The starting design was a 122-residue nanobody (VHH) directed against an HPt domain-containing protein from Actinomycetes. All structures and outcomes described here were computed by a structure prediction model, and none was tested experimentally.

Target sequence: MTEQPVHDAVAALWERFRPLVSSRIETLERFAEGDPRLGAGEAARAAHNLAGALGSYGRHDGSRTARRIEQALRADTPLPEAWLRNEVARLRAEVQ

Starting nanobody: QVQLQESGGGLVQAGGSLRLSCAASGNVSNILLMGWYRQAPGKEREFVASIFDDGGIYYADSVKGRFTISRDNAKNTVYLQMNSLKPEDTAVYYCAVIRLIPGDDFGINSYWGQGTQVTVSS

Residues are numbered sequentially along each chain, not by an antibody scheme. The nanobody sat across two target helices and the loop between them. Its CDR3 ran along target R67, Q71, R74 and A75, while CDR1 touched R68 and A72. CDR2 covered target P80, A82 and W83 and formed a salt bridge with R68. Framework residues Y37, F47 and W112 rested against the loop at target T77, P78 and P80.

Each variant was made from the best design so far, the incumbent, and compared with it. All substitutions were in the binder.

## Variant 1: positions 32 and 109

L32->Y changed a CDR1 leucine lying against target R68 and A72. N109->D changed a CDR3 asparagine that touched target A75 and hydrogen-bonded to the Q71 backbone. The variant ranked far worse, and the model could not place it reliably. Aspartate lacks asparagine's hydrogen-bond donor and tyrosine needs more room than leucine, so either could have been responsible.

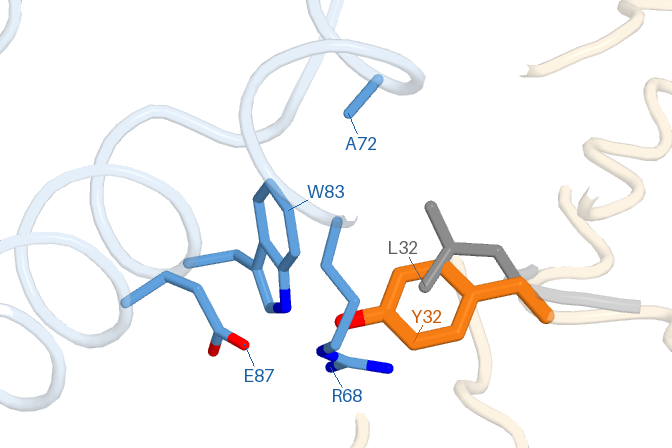
L32->Y is laid onto the incumbent's pose near target R68, A72 and W83, with the old side chain gray, the new one orange and target residues blue. Only one of the repeated predictions is pictured each time, with dashes for its possible hydrogen bonds; the text follows the consensus of the predictions, so the two can differ.

## Variant 2: positions 98 and 109

I98->L reshaped the CDR3 side chain against target A75 and T77, while N109->V replaced the amide bonded to Q71. Predicted affinity fell sharply, and no dependable pose emerged. Valine cannot make a side-chain hydrogen bond, which may have mattered, although leucine's different branching could also have cost.

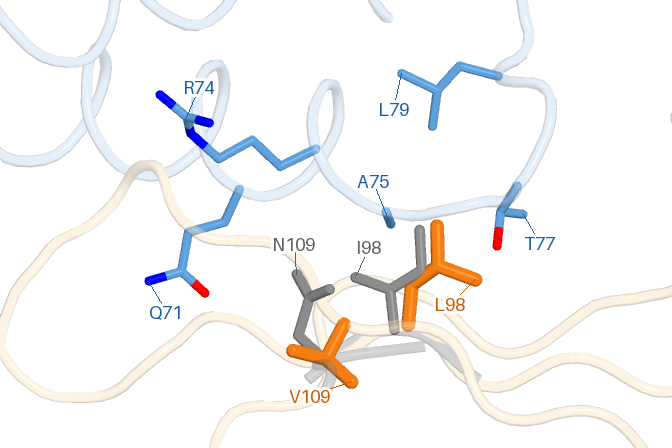
I98->L and N109->V are overlaid on the incumbent's pose beside target Q71, A75 and T77.

## Variant 3: positions 52, 58 and 102

F52->Y and Y58->W enlarged the CDR2 rings covering target P80 and W83, with Y58 also reaching A82. P102->Y replaced a CDR3 proline that grazed target R67. This variant scored far below the incumbent, with its placement uncertain. The rings may already have fitted closely, and removing proline may have loosened CDR3.

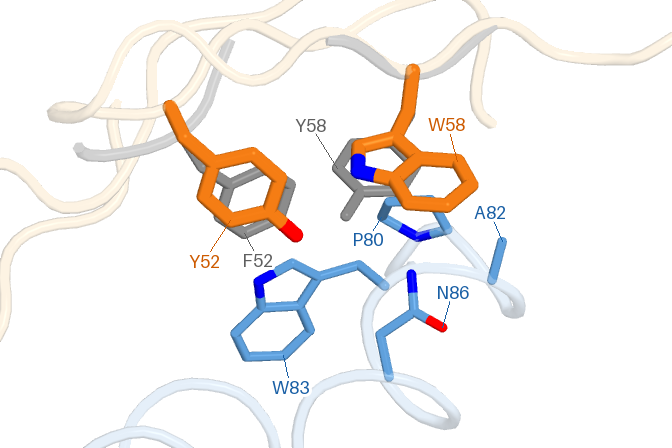
Y58->W and F52->Y are superposed on the incumbent's pose at target P80, A82 and W83.

## Variant 4: positions 53, 100 and 106

D53->T removed the CDR2 acid paired with target R68. In CDR3, L100->F enlarged a residue against target R68 and Q71, and F106->Y added a hydroxyl to the ring against R74. By the model, the result was much less likely to bind, and its pose was unresolved. Losing the salt bridge was one plausible cause among the three changes.

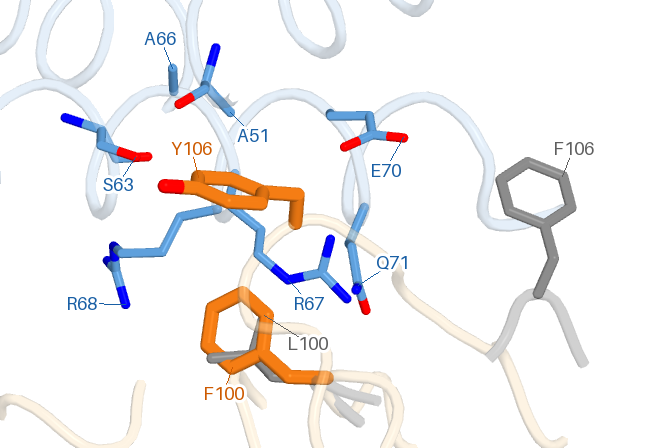
F106->Y and L100->F are laid onto the incumbent's pose near target R67, R68 and Q71.

## Variant 5: positions 53, 101 and 106

D53->S neutralized the partner of target R68, and F106->Q replaced the ring against R74. I101->N changed a CDR3 residue whose backbone bonded to target R67 and Q71. The variant ranked worse and lacked a trustworthy pose. Giving up a charge and two hydrophobic side chains probably left less to hold it in place.

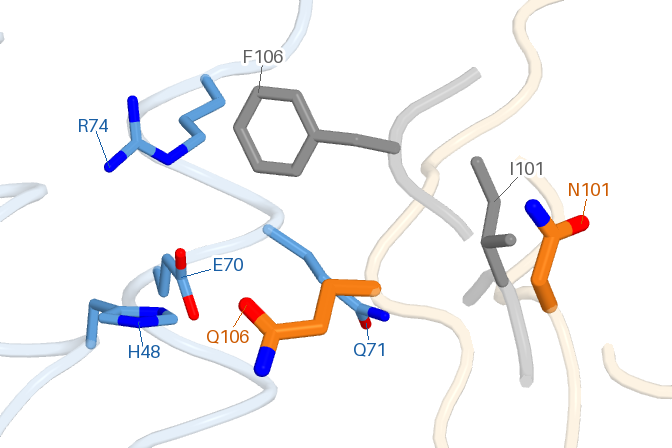
I101->N and F106->Q appear with target H48, E70, Q71 and R74.

## Variant 6: positions 53, 54 and 102

D53->S, at the salt bridge to target R68, came with D54->N, which neutralized a CDR2 acid near target E87. P102->N replaced the proline at the edge of R67. Together they were predicted to destabilize the complex greatly, and no pose was convincing. Any relief of repulsion with E87 apparently failed to offset the other losses.

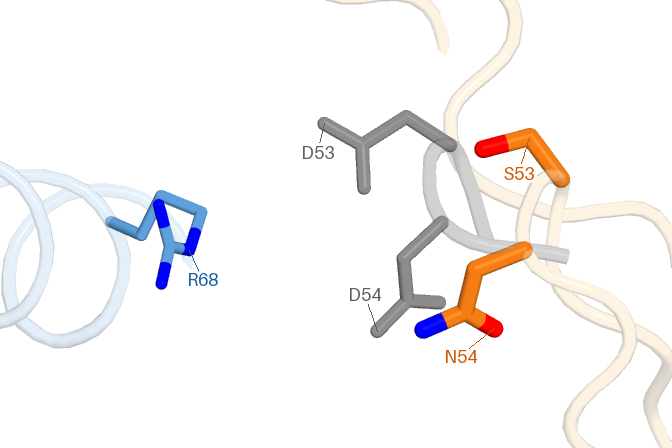
D54->N and D53->S are shown with target R68.

## Variant 7: positions 101 and 110

I101->L altered the residue whose backbone bonded to target R67 and Q71, and S110->A removed a hydroxyl from a CDR3 residue touching A75. The variant ranked better and became the incumbent. Both positions kept their contacts, and the backbone of binder P102 gained a hydrogen bond to target R67. CDR3 may have settled more comfortably, though neither substitution can be credited alone.

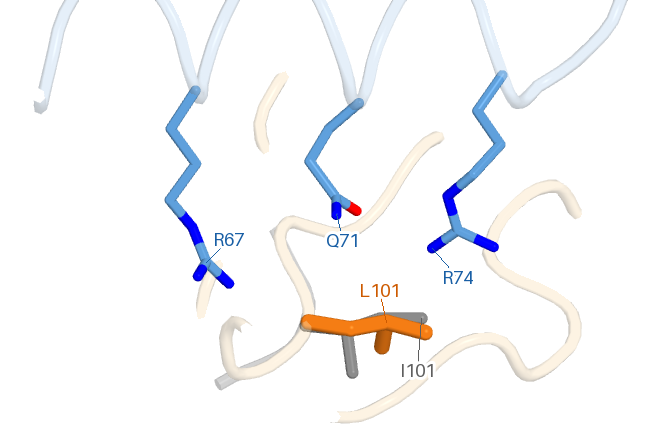
I101->L is shown beside target R67, Q71 and R74.

## Variant 8: positions 52 and 109

F52->Y added a hydroxyl to the ring on target P80 and W83. N109->Y replaced an amide that touched target A75 and now bonded to Q71 as well as to its backbone. The pair scored far below the new incumbent and could not be positioned reliably. A bulky ring probably could not reproduce asparagine's bonds, and the hydroxyl at 52 may have suited its largely nonpolar surroundings poorly.

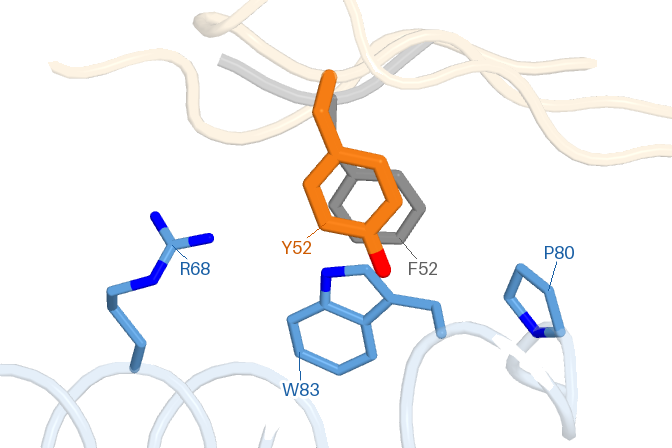
F52->Y is overlaid on the incumbent's pose near target R68, P80 and W83.

## Variant 9: positions 101, 103 and 109

L101->Y changed the residue bonded through its backbone to target R67 and Q71. G103->H added a side chain where glycine brushed R67, and N109->D put an acid at the Q71 contact. Predicted affinity decreased greatly, with no settled pose. Losing asparagine's donor or glycine's flexibility could explain this, so the tyrosine was not necessarily at fault.

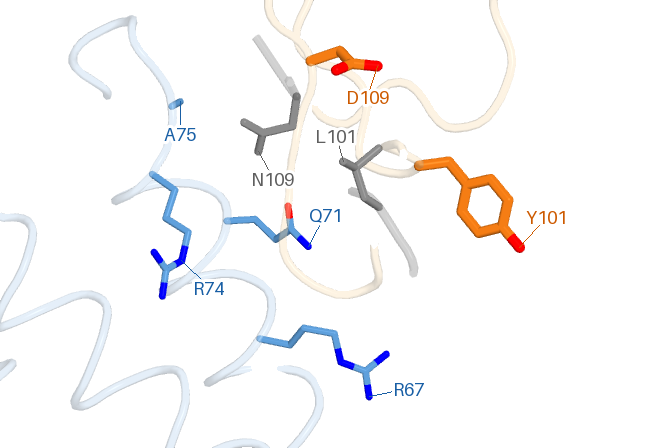
N109->D and L101->Y appear with target R67, Q71, R74 and A75.

## Variant 10: positions 52 and 109

F52->A removed the ring covering target P80 and W83, while N109->Q lengthened the side chain bonded to Q71. The model judged this variant far less likely to bind and left its placement in doubt. Alanine probably left a gap, and glutamine may have carried its amide too far.

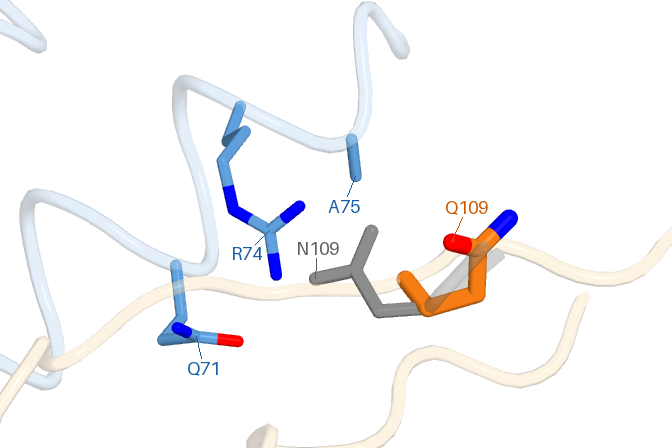
N109->Q is laid onto the incumbent's pose beside target Q71, R74 and A75.

## Variant 11: positions 58, 101 and 106

Y58->G stripped the ring from target P80, A82 and W83, and L101->D introduced an acid by R67 and Q71. F106->L changed a residue that now lay against target H48 and bonded through its backbone to R74. The variant ranked far worse, without a credible pose. The loss of so much hydrophobic surface was a likely reason.

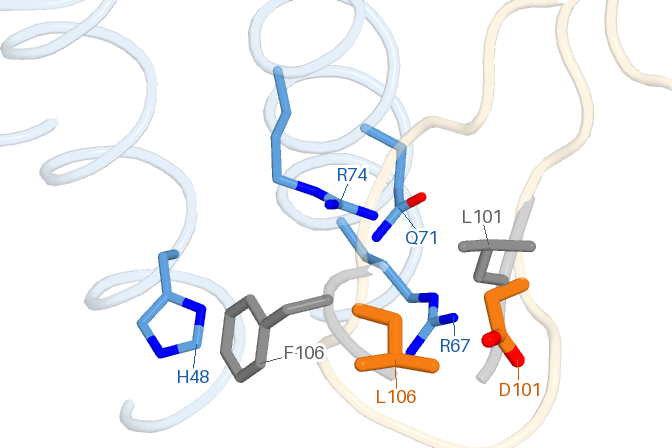
F106->L and L101->D are superposed on the incumbent's pose near target H48, R67, Q71 and R74.

## Variant 12: positions 101 and 106

L101->E placed an acid at the backbone contact with target R67 and Q71, and F106->Y modified the residue touching H48 and R74. The variant scored below the incumbent. Binder E101 kept its bond to Q71 but not R67, while Y106 left H48 and only skimmed R74. Binder P102 lost its bond to R67 and A110 its contact with A75, although Y58 gained a hydrogen bond to target N86. CDR3 seemed to have loosened, despite an acid being offered near the target's arginines.

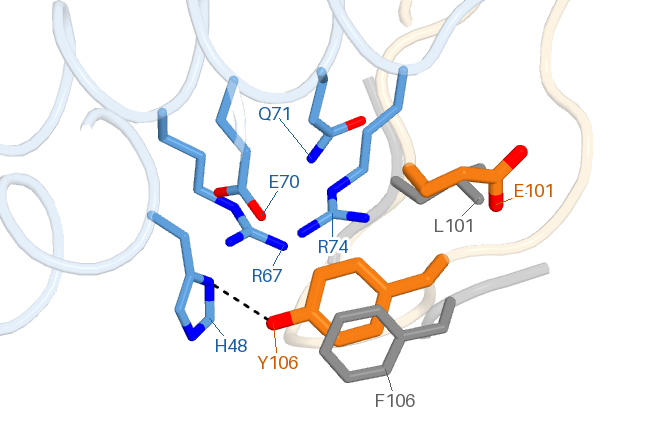
L101->E and F106->Y are shown with target H48, R67, E70, Q71 and R74.

## Variant 13: positions 101 and 105

L101->W enlarged the residue by target R67 and Q71, and D105->Q neutralized a CDR3 residue whose backbone bonded to R74. Predicted affinity was essentially unchanged, and the incumbent stayed. Binder W101 kept the backbone bonds, the backbone of Q105 bonded to R67 instead of R74, and L32 gained contact with target W83. Position 101 apparently had room for bulk, perhaps because it engaged the target through its main chain.

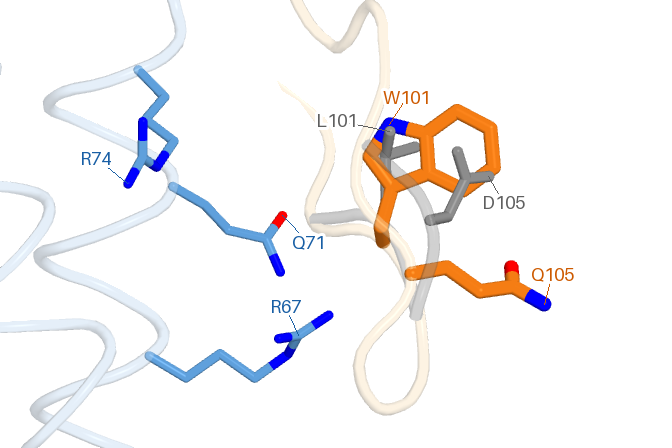
L101->W and D105->Q appear beside target R67, Q71 and R74.

## Variant 14: positions 52 and 53

F52->L replaced the ring on target P80 and W83, and D53->P replaced the acid paired with R68. Strong destabilization of the complex was predicted, with no reliable pose. Leucine offers no flat aromatic face, while proline removes the charge and may have distorted CDR2.

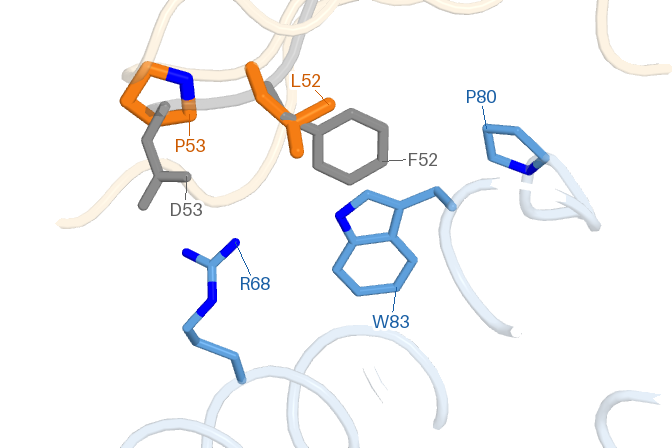
F52->L and D53->P are overlaid on the incumbent's pose at target R68, P80 and W83.

## Variant 15: positions 52 and 58

F52->M and Y58->D replaced both CDR2 rings over the target's P80, A82 and W83 patch. The variant ranked far worse. It adopted a different pose, in which binder M52 touched target R16 and D58 had no lasting partner. The move suggested that the rings had helped hold the nanobody at its original site.

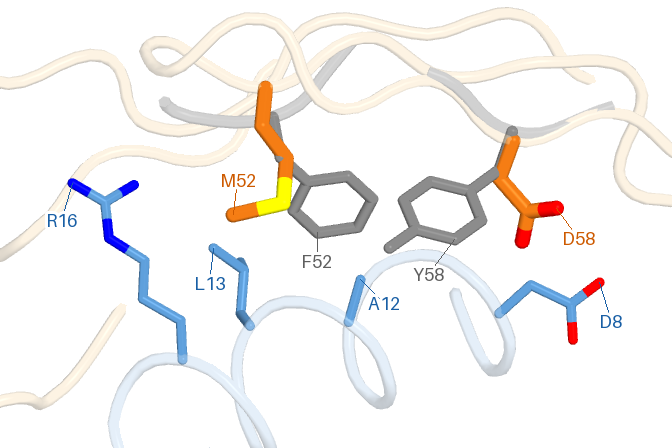
F52->M and Y58->D are shown with the old binder laid onto the new pose, near target D8, A12, L13 and R16.

## Variant 16: positions 52, 98 and 103

F52->D put a charge against target P80 and W83. I98->L altered the contact with A75, and G103->T replaced the glycine near R67. The combination scored far below the incumbent, and its pose was indeterminate. Burying an acid on a nonpolar patch would be costly, though the CDR3 changes may have contributed.

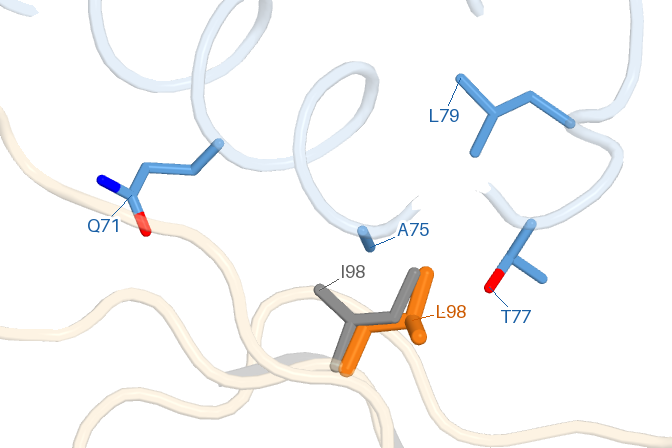
I98->L is laid onto the incumbent's pose among target Q71, A75, T77 and L79.

## Variant 17: positions 104, 108 and 110

D104->G and I108->V changed CDR3 residues with no persistent target contact, while A110->N changed the residue against target A75. Predicted affinity increased greatly, and this variant became the incumbent. Binder N110 kept A75 and added a hydrogen bond to target T77, and Y58 gained one to N86. G104 and V108 still had no regular partner, and the backbone bonds from binder L101 and P102 to target R67 disappeared. The amide plausibly suited T77's polar groups, but the other substitutions may have helped by reshaping CDR3.

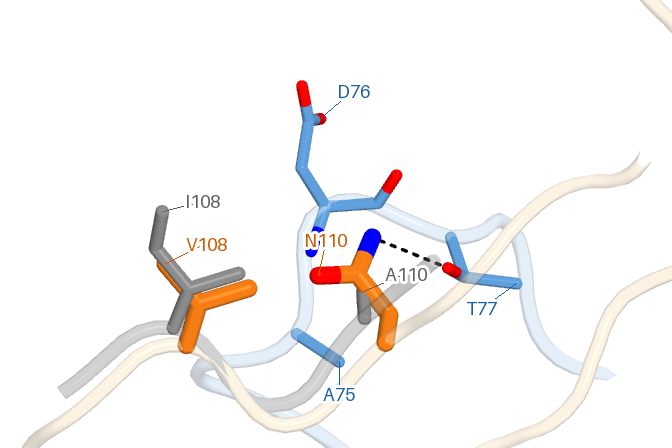
A110->N and I108->V appear with target A75, D76 and T77.

## Variant 18: positions 32, 58 and 106

L32->I changed the contact with target A72, and F106->I replaced the ring on H48. Y58->H shrank the ring that covered target P80, A82 and W83 and bonded to N86. By the model, binding became far less likely, and no pose could be trusted. Reduced aromatic coverage was a possible cause, but the three effects could not be separated.

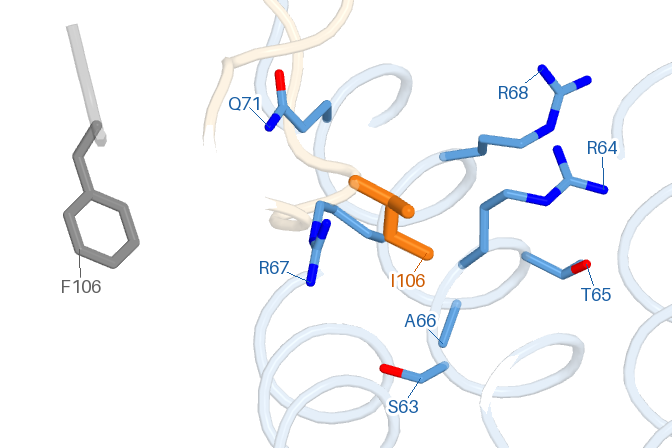
F106->I is superposed on the incumbent's pose near target R64, R67, R68 and Q71.

## The resulting design

Variant 17 was the best overall and ranked far better than the start, with a moderately confident predicted interface. It carried I101->L, D104->G, I108->V and S110->N, the last by way of alanine.

Final nanobody: QVQLQESGGGLVQAGGSLRLSCAASGNVSNILLMGWYRQAPGKEREFVASIFDDGGIYYADSVKGRFTISRDNAKNTVYLQMNSLKPEDTAVYYCAVIRLLPGGDFGVNNYWGQGTQVTVSS

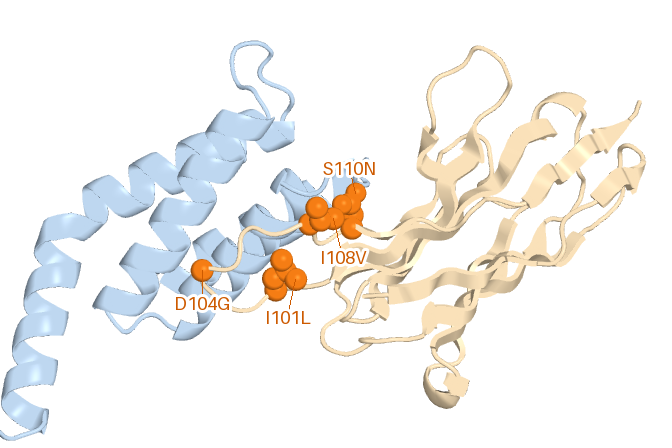
The whole final complex is shown with the target pale blue, the binder pale orange and the side chains that differ from the start as orange spheres.

## What the predictions favor

Every variant combined substitutions, so these preferences are inferences. The predictions favor keeping binder F52 and Y58 as an aromatic cover for target P80, A82 and W83, the acid D53 opposite R68, and the short amide N109 at the Q71 backbone. Every variant that changed one of these ranked worse, even when the replacement was chemically similar.

They also favor retaining the hydrophobic contacts of binder L32 with target A72, I98 with A75 and T77, L100 with R68, and F106 with H48. Framework Y37, F47 and W112 supported the target loop but were never varied. Binder D54 lay near target E87 yet also paired with R90 in the final design, so it was not simply a liability.

The room for improvement lay in CDR3. The predictions favor leucine at 101, with tryptophan tolerated, and asparagine at 110 to reach target T77, accompanied by G104 and V108. Backbone bonds to target R67 appeared dispensable. They argue against acids or small polar residues at 101, against replacing P102 or G103, and above all against disturbing the CDR2 rings or N109.